The target was an AfsR/SARP family transcriptional regulator from an unclassified Streptomyces, possibly a single domain of it, and the binder was a nanobody.

Target sequence: MEHEESLRFEILGPLRATLGPSELDLGFPQQRALLALLLVRAGRPVPAGEIVAVLSSEGAAPSAMNVVRRYVGSLRRLLEPGLPPRAPGRRLSRGADGYRLEAAEDEVDSAQIQGSDQAGQA

Starting nanobody: QVQLQESGGGLVQAGGSLRLSCAASGYTRSILFMGWYRQAPGKEREFVAAILTAGRIKYADSVKGRFTISRDNAKNTVYLQMNSLKPEDTAVYYCAALVVLIELVYYWGQGTQVTVSS

The predicted pose of the binder on its target:
């Protein structure tokens, strides 16, 4: 309300996220892969086991869930910078069926894609 | 890992229709989504259509209303039905898959030529 929180994602080209005028540093490759998986599934939970299987395709380590929780925490801090520690995320939440990213259709690869000039995406 | 095989390109008259297919094989469980891109002579590759998991579909403005992307999950195949084709649609059409193999990787098919004559 008093803060502008226009969050936008691009996944149909290089993965990008912007909050207002600022492009977010999405971090290490596995964290970027987690974000992409959640974006593709936006609005629906992704089971934690599926996240582990995708991100750790070579044999799941016993600590794999700790790694997933760490990446989720990092993404929350990037996407929801005013969120108190350990507060449930409004964008990125955990439920009984896994982790869910809330992103509206107009926040993901929005209608600004046009062919007049290459944006360097895709 | 992942292989993409396109088919269905060809020569067609303006106003005609064509249907492209892209079959994915290999480690298809790692595919996040599949889509179509195209590259006309002298131009950069541009997005055409994609179908994300759970039925979310995106189209480039230039093809919206004329092209339809669909998926056969049992065959790991996506289709692009192209109607009301225009000479401007002439391009090499590439199937693409965004894949997670520890990190994000785009896989591309070899491309299939679509030529729309006036």
């Amino acid at each position: 309300m008093e803060h502008e929180e226009s969050l936008r994602f691009e996944i149909l080209g290089p993965l990008r996220a912007t909050l207002g005028p600022s492009e977010l540093d999405l971090g290490f490759p596995q964290q970027r892969a987690l974000l992409a998986l959640l974006l593709v599934r936006a609005g629906r939970p992704v089971p934690a086991g599926e996240i582990v299987a995708v991100l750790s395709s070579e044999g799941a380590a016993p600590s794999a869930m700790n790694v997933v929780r760490r990446y989720v925490g990092s993404l929350r801090r990037l996407l929801e910078p005013g969120l108190p520690p350990r507060a449930p995320g409004r964008r990125l939440s955990r439920g009984a069926d896994g982790y869910r990213l809330e992103a509206a259709e107009d926040e993901v690869d929005s209608a600004q894609i046009q062919g007049s000039d290459q944006a360097g995406q895709a | 890992q992942v292989q993409l095989q396109e088919s269905g390109g060809g020569l067609v008259q303006a106003g005609g229709s064509l249907r492209l297919s892209c079959a994915a094989s290999g480690y298809t469980r790692s595919i996040l989504f599949m889509g179509w891109y195209r590259q006309a002579p002298g131009k950069e590759r541009e997005f055409v259509a994609a179908i994300l998991t759970a039925g979310r579909i995106k189209y480039a403005d230039s093809v919206k209303g004329r092209f339809t992307i669909s998926r056969d999950n049992a065959k790991n195949t996506v289709y692009l039905q192209m109607n009301s084709l225009k000479p401007e649609d002439t391009a090499v059409y590439y199937c693409a898959a965004l894949v997670v193999l520890i990190e994000l990787v785009y896989y591309w098919g070899q491309g299939t030529q679509v030529t729309v004559s006036s």

Numbering runs sequentially along each chain rather than following an antibody scheme. All structures and binding outcomes here were computed, and none was measured.

The starting nanobody covered a largely nonpolar surface. Its CDR1 and CDR3 met target Ile11, Leu15, Ala33, Ala36, Leu37 and Val54, CDR2 reached target Val40 and Arg41, and framework residues Tyr37 and Phe47 lay against target Leu12. Each design was made from, and compared with, the best one so far, called the parent.

## Design 1: T53S

Binder Thr53, in CDR2, rested on target Val40 and Arg41. With serine there, computed binding went up, and this design became the parent. Ser53 only grazed Val40, but binder Leu32 gained that residue as Phe33 lost it. Binder Ala50 also reached target Leu12, and binder Ile102 formed a backbone hydrogen bond with target Val54. Removing a methyl group may have let the loops settle closer.

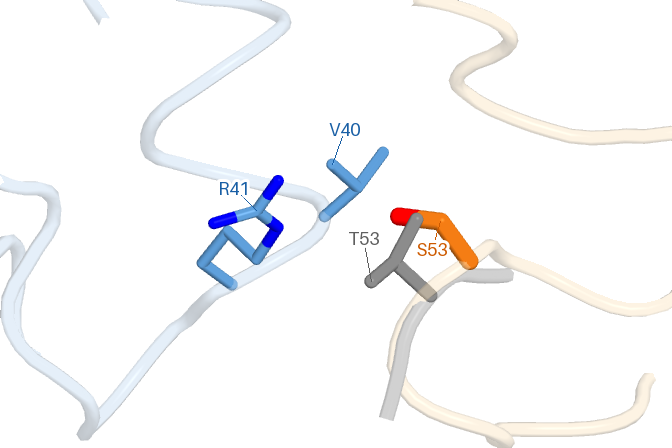
T53S, with the old side chain in gray, the new one in orange and target Val40 and Arg41 in blue. Throughout, dashed lines are the polar contacts of just the one model drawn; some don't hold up in repeat predictions, and the text doesn't count them.

## Design 2: L32M and E103F

Binder Leu32, in CDR1, lay against target Ala36, Leu37 and Val40, while Glu103, in CDR3, touched target Pro29. Computed binding fell sharply. The pose shifted, and Met32 kept only Val40, although Phe103 still met Pro29. Methionine may have fitted this helical surface less well than leucine, but neither swap was tested alone.

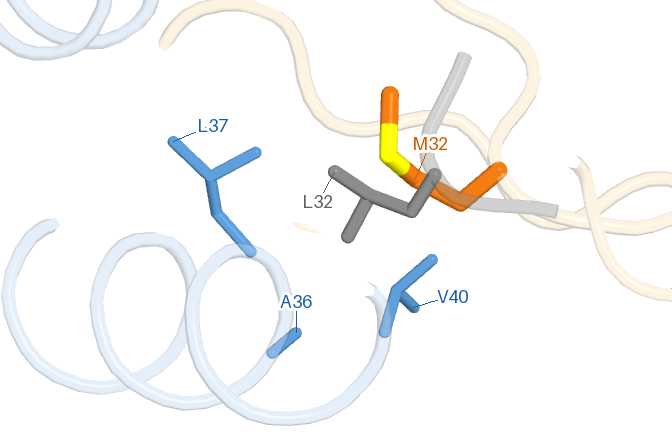
L32M beside target Ala36, Leu37 and Val40.

## Design 3: K58L and L104E

In CDR2, binder Lys58 touched target Leu12 and Asp109 and hydrogen-bonded to the Val108 backbone. In CDR3, Leu104 covered target Leu15, Ala33 and Ala36. Computed binding went down steeply, and no reliable pose emerged. Losing lysine's hydrogen-bond donor and placing a charge on a nonpolar patch could both have contributed.

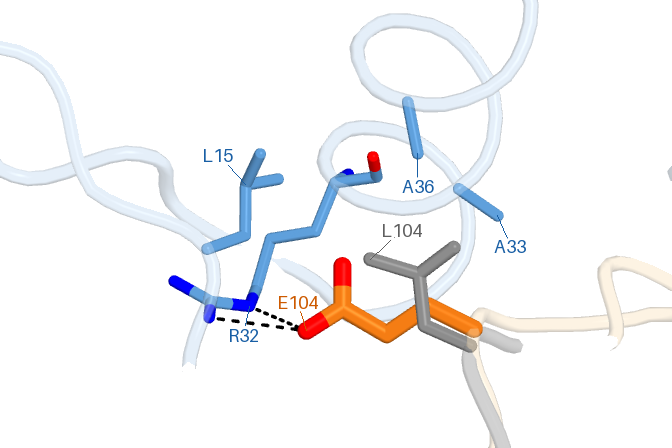
L104E with target Leu15, Arg32, Ala33 and Ala36.

## Design 4: L101T

Binder Leu101, in CDR3, only brushed target Val54. The swap lowered computed binding. Thr101 made glancing contact with target Val54 and Leu55, and neighboring binder Ile102 lost its backbone hydrogen bond. Leucine may have helped shape the loop despite touching little itself.

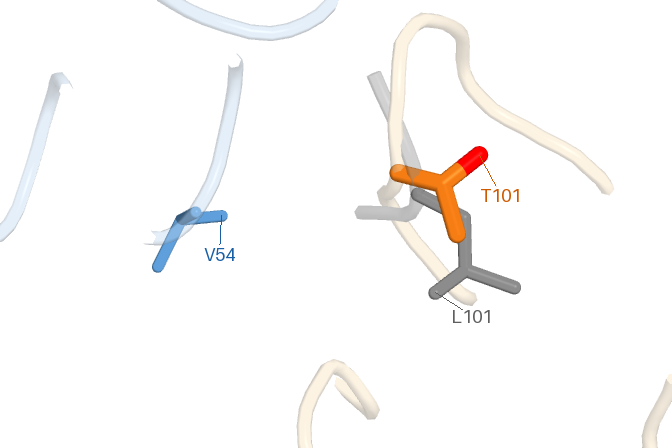
L101T next to target Val54.

## Design 5: L52D and Y106F

Binder Leu52, in CDR2, leaned on target Val40, and Tyr106, in CDR3, hydrogen-bonded to the backbone of target Gly13. A large drop in computed binding followed. In a shifted pose, Asp52 still faced Val40, and Phe106 touched target Leu12 and Gly13 without the hydrogen bond. New bonds from binder Arg56 to the target backbone apparently could not offset a carboxylate against valine, the missing hydroxyl, or both.

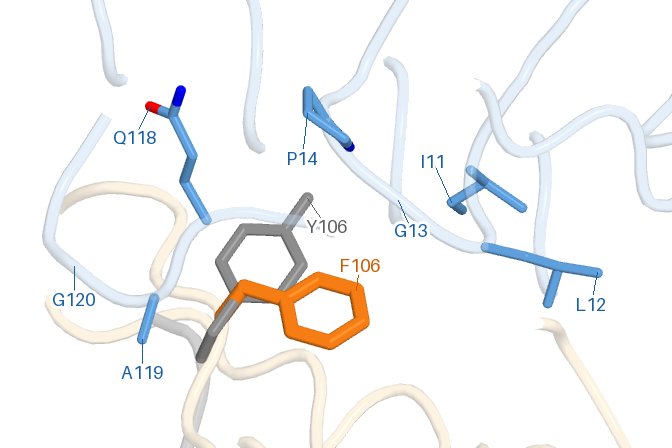
Y106F near target Ile11, Leu12, Gly13 and Pro14.

## Design 6: L104E and Y107L

Binder Leu104 sat on target Leu15, Ala33 and Ala36, whereas Tyr107, also in CDR3, skimmed target Gln121. Computed binding went down. The binder moved, and Glu104 formed a salt bridge with target Arg32, keeping Leu15 but leaving both alanines. Leu107 found no lasting partner. The salt bridge probably did not repay the lost nonpolar packing. The milder decline than in design 3, which shared L104E, hinted that K58L had added to the cost there.

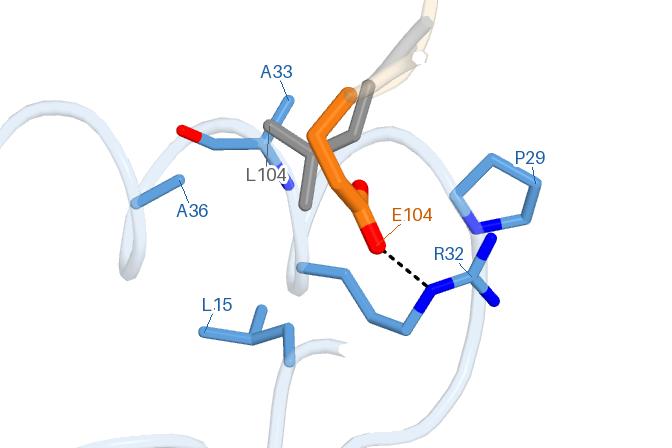
L104E among target Leu15, Pro29, Arg32, Ala33 and Ala36.

## Design 7: K58S and L104R

These swaps replaced binder Lys58, which met target Leu12, Val108 and Asp109, and Leu104, on the patch around target Ala33. Computed binding dropped far below the parent's, with no dependable placement of the binder. Serine was probably too short to stand in for lysine, and arginine would have brought positive charge near target Arg32.

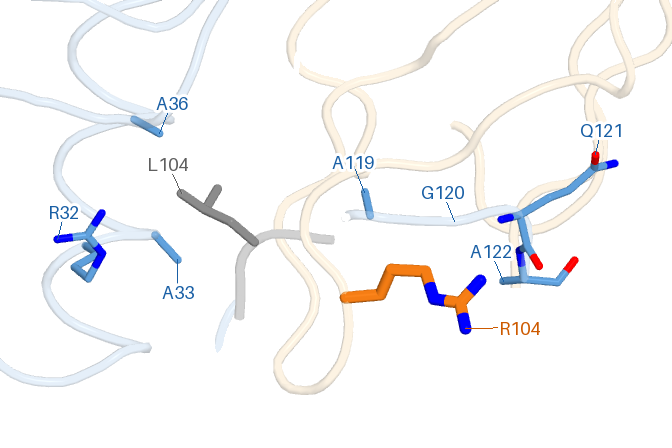
L104R laid onto the parent's pose, near target Arg32, Ala33 and Ala36.

## Design 8: S30A

Binder Ser30, in CDR1, made slight contact with target Val54. Computed binding stayed about level, and the parent was kept. Ala30 sat more closely against Val54, and binder Arg45 gained a backbone hydrogen bond with target Ser116, but neither appeared to matter much.

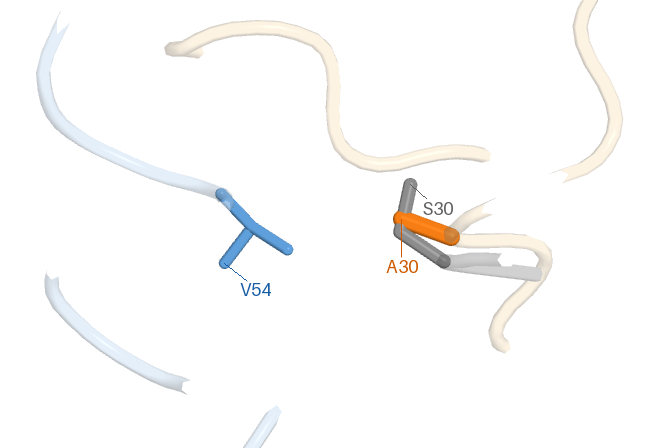
S30A beside target Val54.

## Design 9: I102T

Binder Ile102, in CDR3, touched target Gln30, Leu55, Ser56 and Ser57, and its backbone bonded to that of Val54. Threonine left computed binding essentially unchanged and was not carried forward. Thr102 retained only Leu55 and Ser57, suggesting that isoleucine's wider contacts were worth little overall.

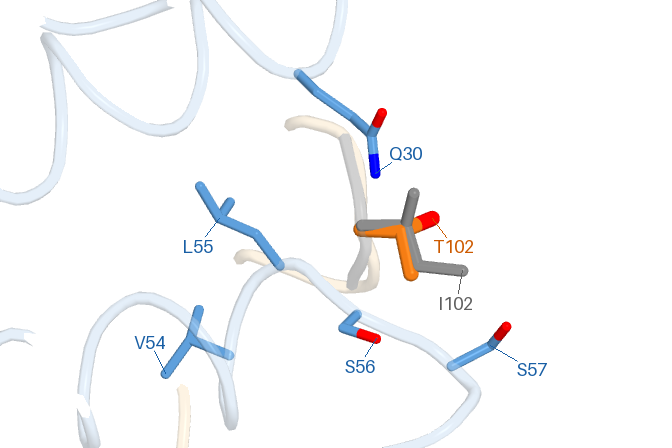
I102T with target Gln30 and Val54 through Ser57.

## Design 10: A54G and L104D

Binder Ala54, in CDR2, lightly touched target Val40, Arg41 and Arg44, and Leu104 occupied the patch formed by target Leu15, Ala33 and Ala36. Computed binding went down by a wide margin, and the pose could not be established. A short, charged aspartate likely suited the patch poorly, and glycine may also have loosened CDR2.

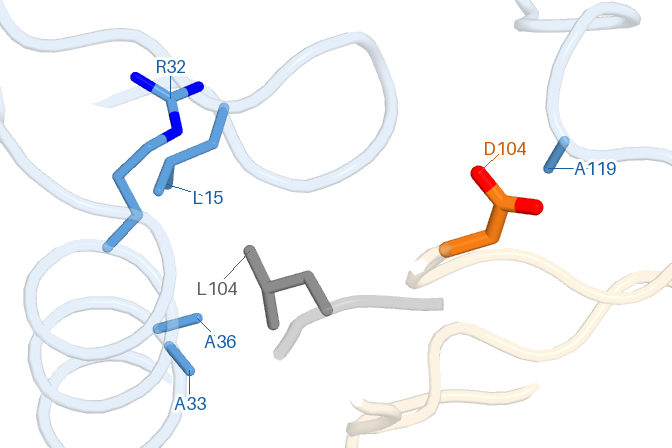
L104D laid onto the parent's pose, with target Leu15, Arg32, Ala33 and Ala36.

## Design 11: S53R and L104V

Binder Ser53 grazed target Val40, while Leu104 spanned target Leu15, Ala33 and Ala36. The pair cut computed binding severely and gave no trustworthy pose. Arginine may have been too bulky, or repelled by target Arg41, and valine, though nonpolar, may have lacked leucine's reach.

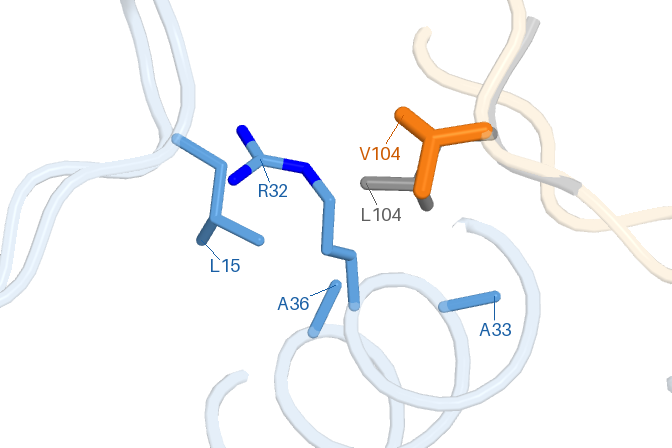
L104V laid onto the parent's pose, facing target Leu15, Arg32, Ala33 and Ala36.

## Design 12: A54T and I102G

Binder Ala54 sat just within reach of target Val40, Arg41 and Arg44, and Ile102 lay along target Gln30 and Val54 through Ser57. Computed binding rose, and both swaps passed into the new parent. Thr54 pressed against both arginines, while Gly102 kept only the backbone bond to Val54. Fuller contact in CDR2 or a more flexible CDR3 could have explained the gain.

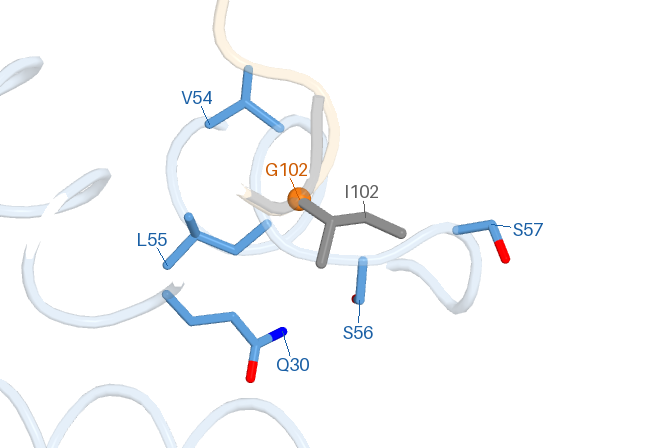
I102G alongside target Gln30 and Val54 through Ser57.

## Design 13: L32W and V100Y

Binder Leu32 contacted target Ala36, Leu37 and Val40, and Val100, in CDR3, contacted target Val54. Computed binding went down heavily. No convincing pose remained, perhaps because one or both aromatic side chains were too large for the space against the target's helices.

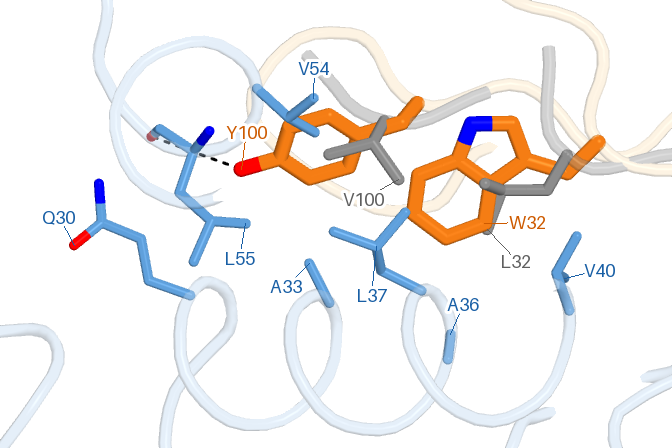
L32W and V100Y with target Ala33, Ala36, Leu37, Val40 and Val54.

## Design 14: V100I and Y106R

Binder Val100 rested on target Val54, and in this parent Tyr106 hydrogen-bonded to the backbone of target Ile11 and Gly13. Computed binding went up, making this the parent. Ile100 reached target Ala33 as well as Val54, and Arg106 bonded to the backbone of Ile11, Leu12 and Gly13. Binder Lys58 gained a salt bridge with target Asp109, although Gly102 lost its backbone bond. Isoleucine's extra carbon and arginine's ability to donate hydrogen bonds to several carbonyls may each have helped.

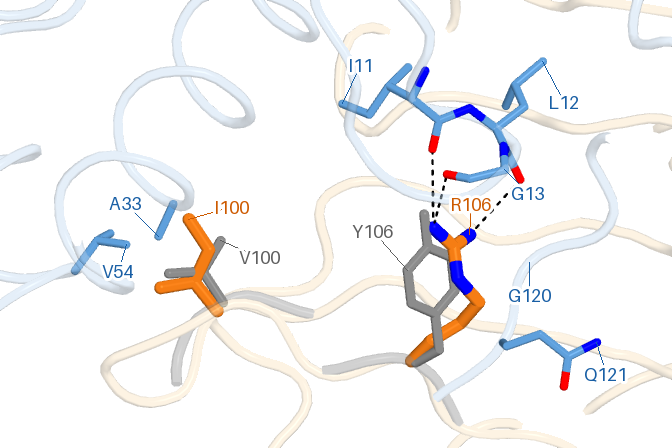
V100I and Y106R with target Ile11, Leu12, Gly13, Ala33 and Val54.

## Design 15: L32F and T54R

Binder Leu32 lay on target Ala36, Leu37 and Val40, and Thr54 on target Arg41 and Arg44. The result was a steep fall in computed binding. Arg54 put its positive charge beside both arginines, and Phe32 traded target Ala36 for Val54. The pose shifted, and binder Lys58 lost its salt bridge. Repulsion, the bulkier ring or both probably displaced the binder.

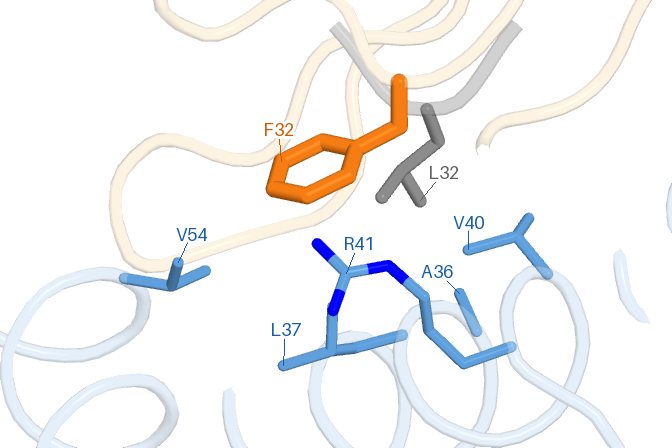
L32F against target Ala36, Leu37, Val40, Arg41 and Val54.

## Design 16: F33H and R56Y

Binder Phe33, in CDR1, covered target Ile11 and Leu12, and Arg56, in CDR2, just reached target Glu105. Computed binding declined. His33 still touched Leu12 and hydrogen-bonded to the Ile11 backbone, and Tyr56 bonded to Glu105. However, the binder moved, losing the Lys58 salt bridge and the contact of Thr54 with target Arg41. The new bonds seemingly did not make up for these losses and a more polar ring on Leu12.

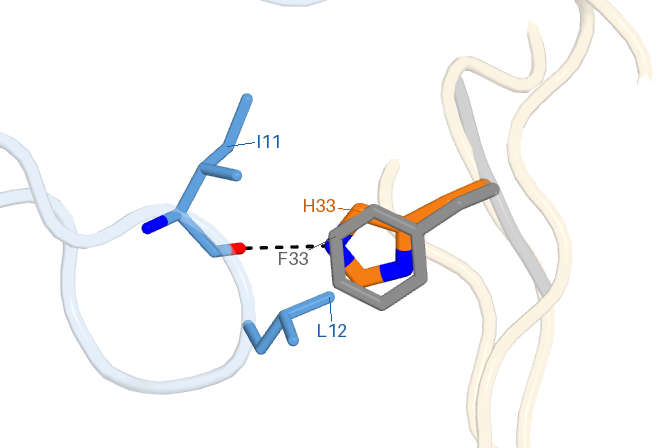
F33H beside target Ile11 and Leu12.

## What the predictions favored

Design 14 was the best overall, carrying T53S, A54T, V100I, I102G and Y106R. Its computed binding was far above that of the start, and its interface was modelled with confidence.

Final nanobody: QVQLQESGGGLVQAGGSLRLSCAASGYTRSILFMGWYRQAPGKEREFVAAILSTGRIKYADSVKGRFTISRDNAKNTVYLQMNSLKPEDTAVYYCAALVILGELVRYWGQGTQVTVSS

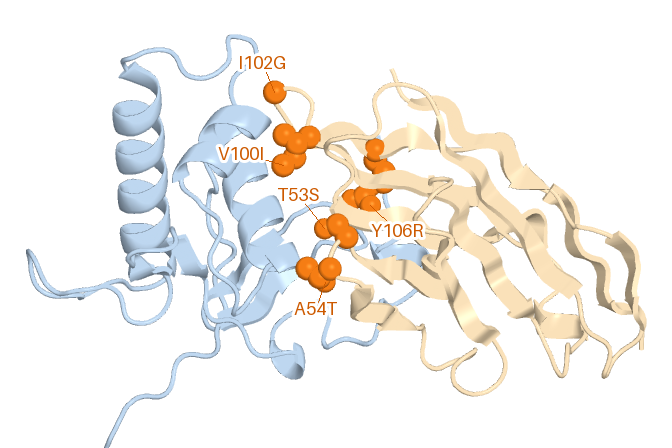
The final complex, with the target in pale blue, the binder in pale orange and side chains that differ from the start as orange spheres.

The predictions favored medium-sized aliphatic side chains against the target's helices: binder Leu32 on target Ala36, Leu37 and Val40, Leu52 on Val40, Ile100 on Ala33 and Val54, and Leu104 on Leu15, Ala33 and Ala36. Binder Phe33, Tyr37, Phe47 and Leu98 enclosed target Ile11 and Leu12.

Around this core, they favored hydrogen-bond donors, with binder Arg106 reaching the target backbone from Ile11 to Gly13, and Lys58 reaching target Val108 and Asp109. Small, neutral residues suited binder positions 53 and 54, near target Arg41 and Arg44. Position 102 tolerated smaller residues, whereas 101 preferred leucine to threonine.

Most swaps came in pairs, so individual effects remained uncertain. With that caution, the predictions argued against aromatic bulk at binder positions 32 and 100, charge or shorter side chains at 104, polar replacements at 33 and 52, arginine at 53 or 54, and loss of the donors at 58 and 106.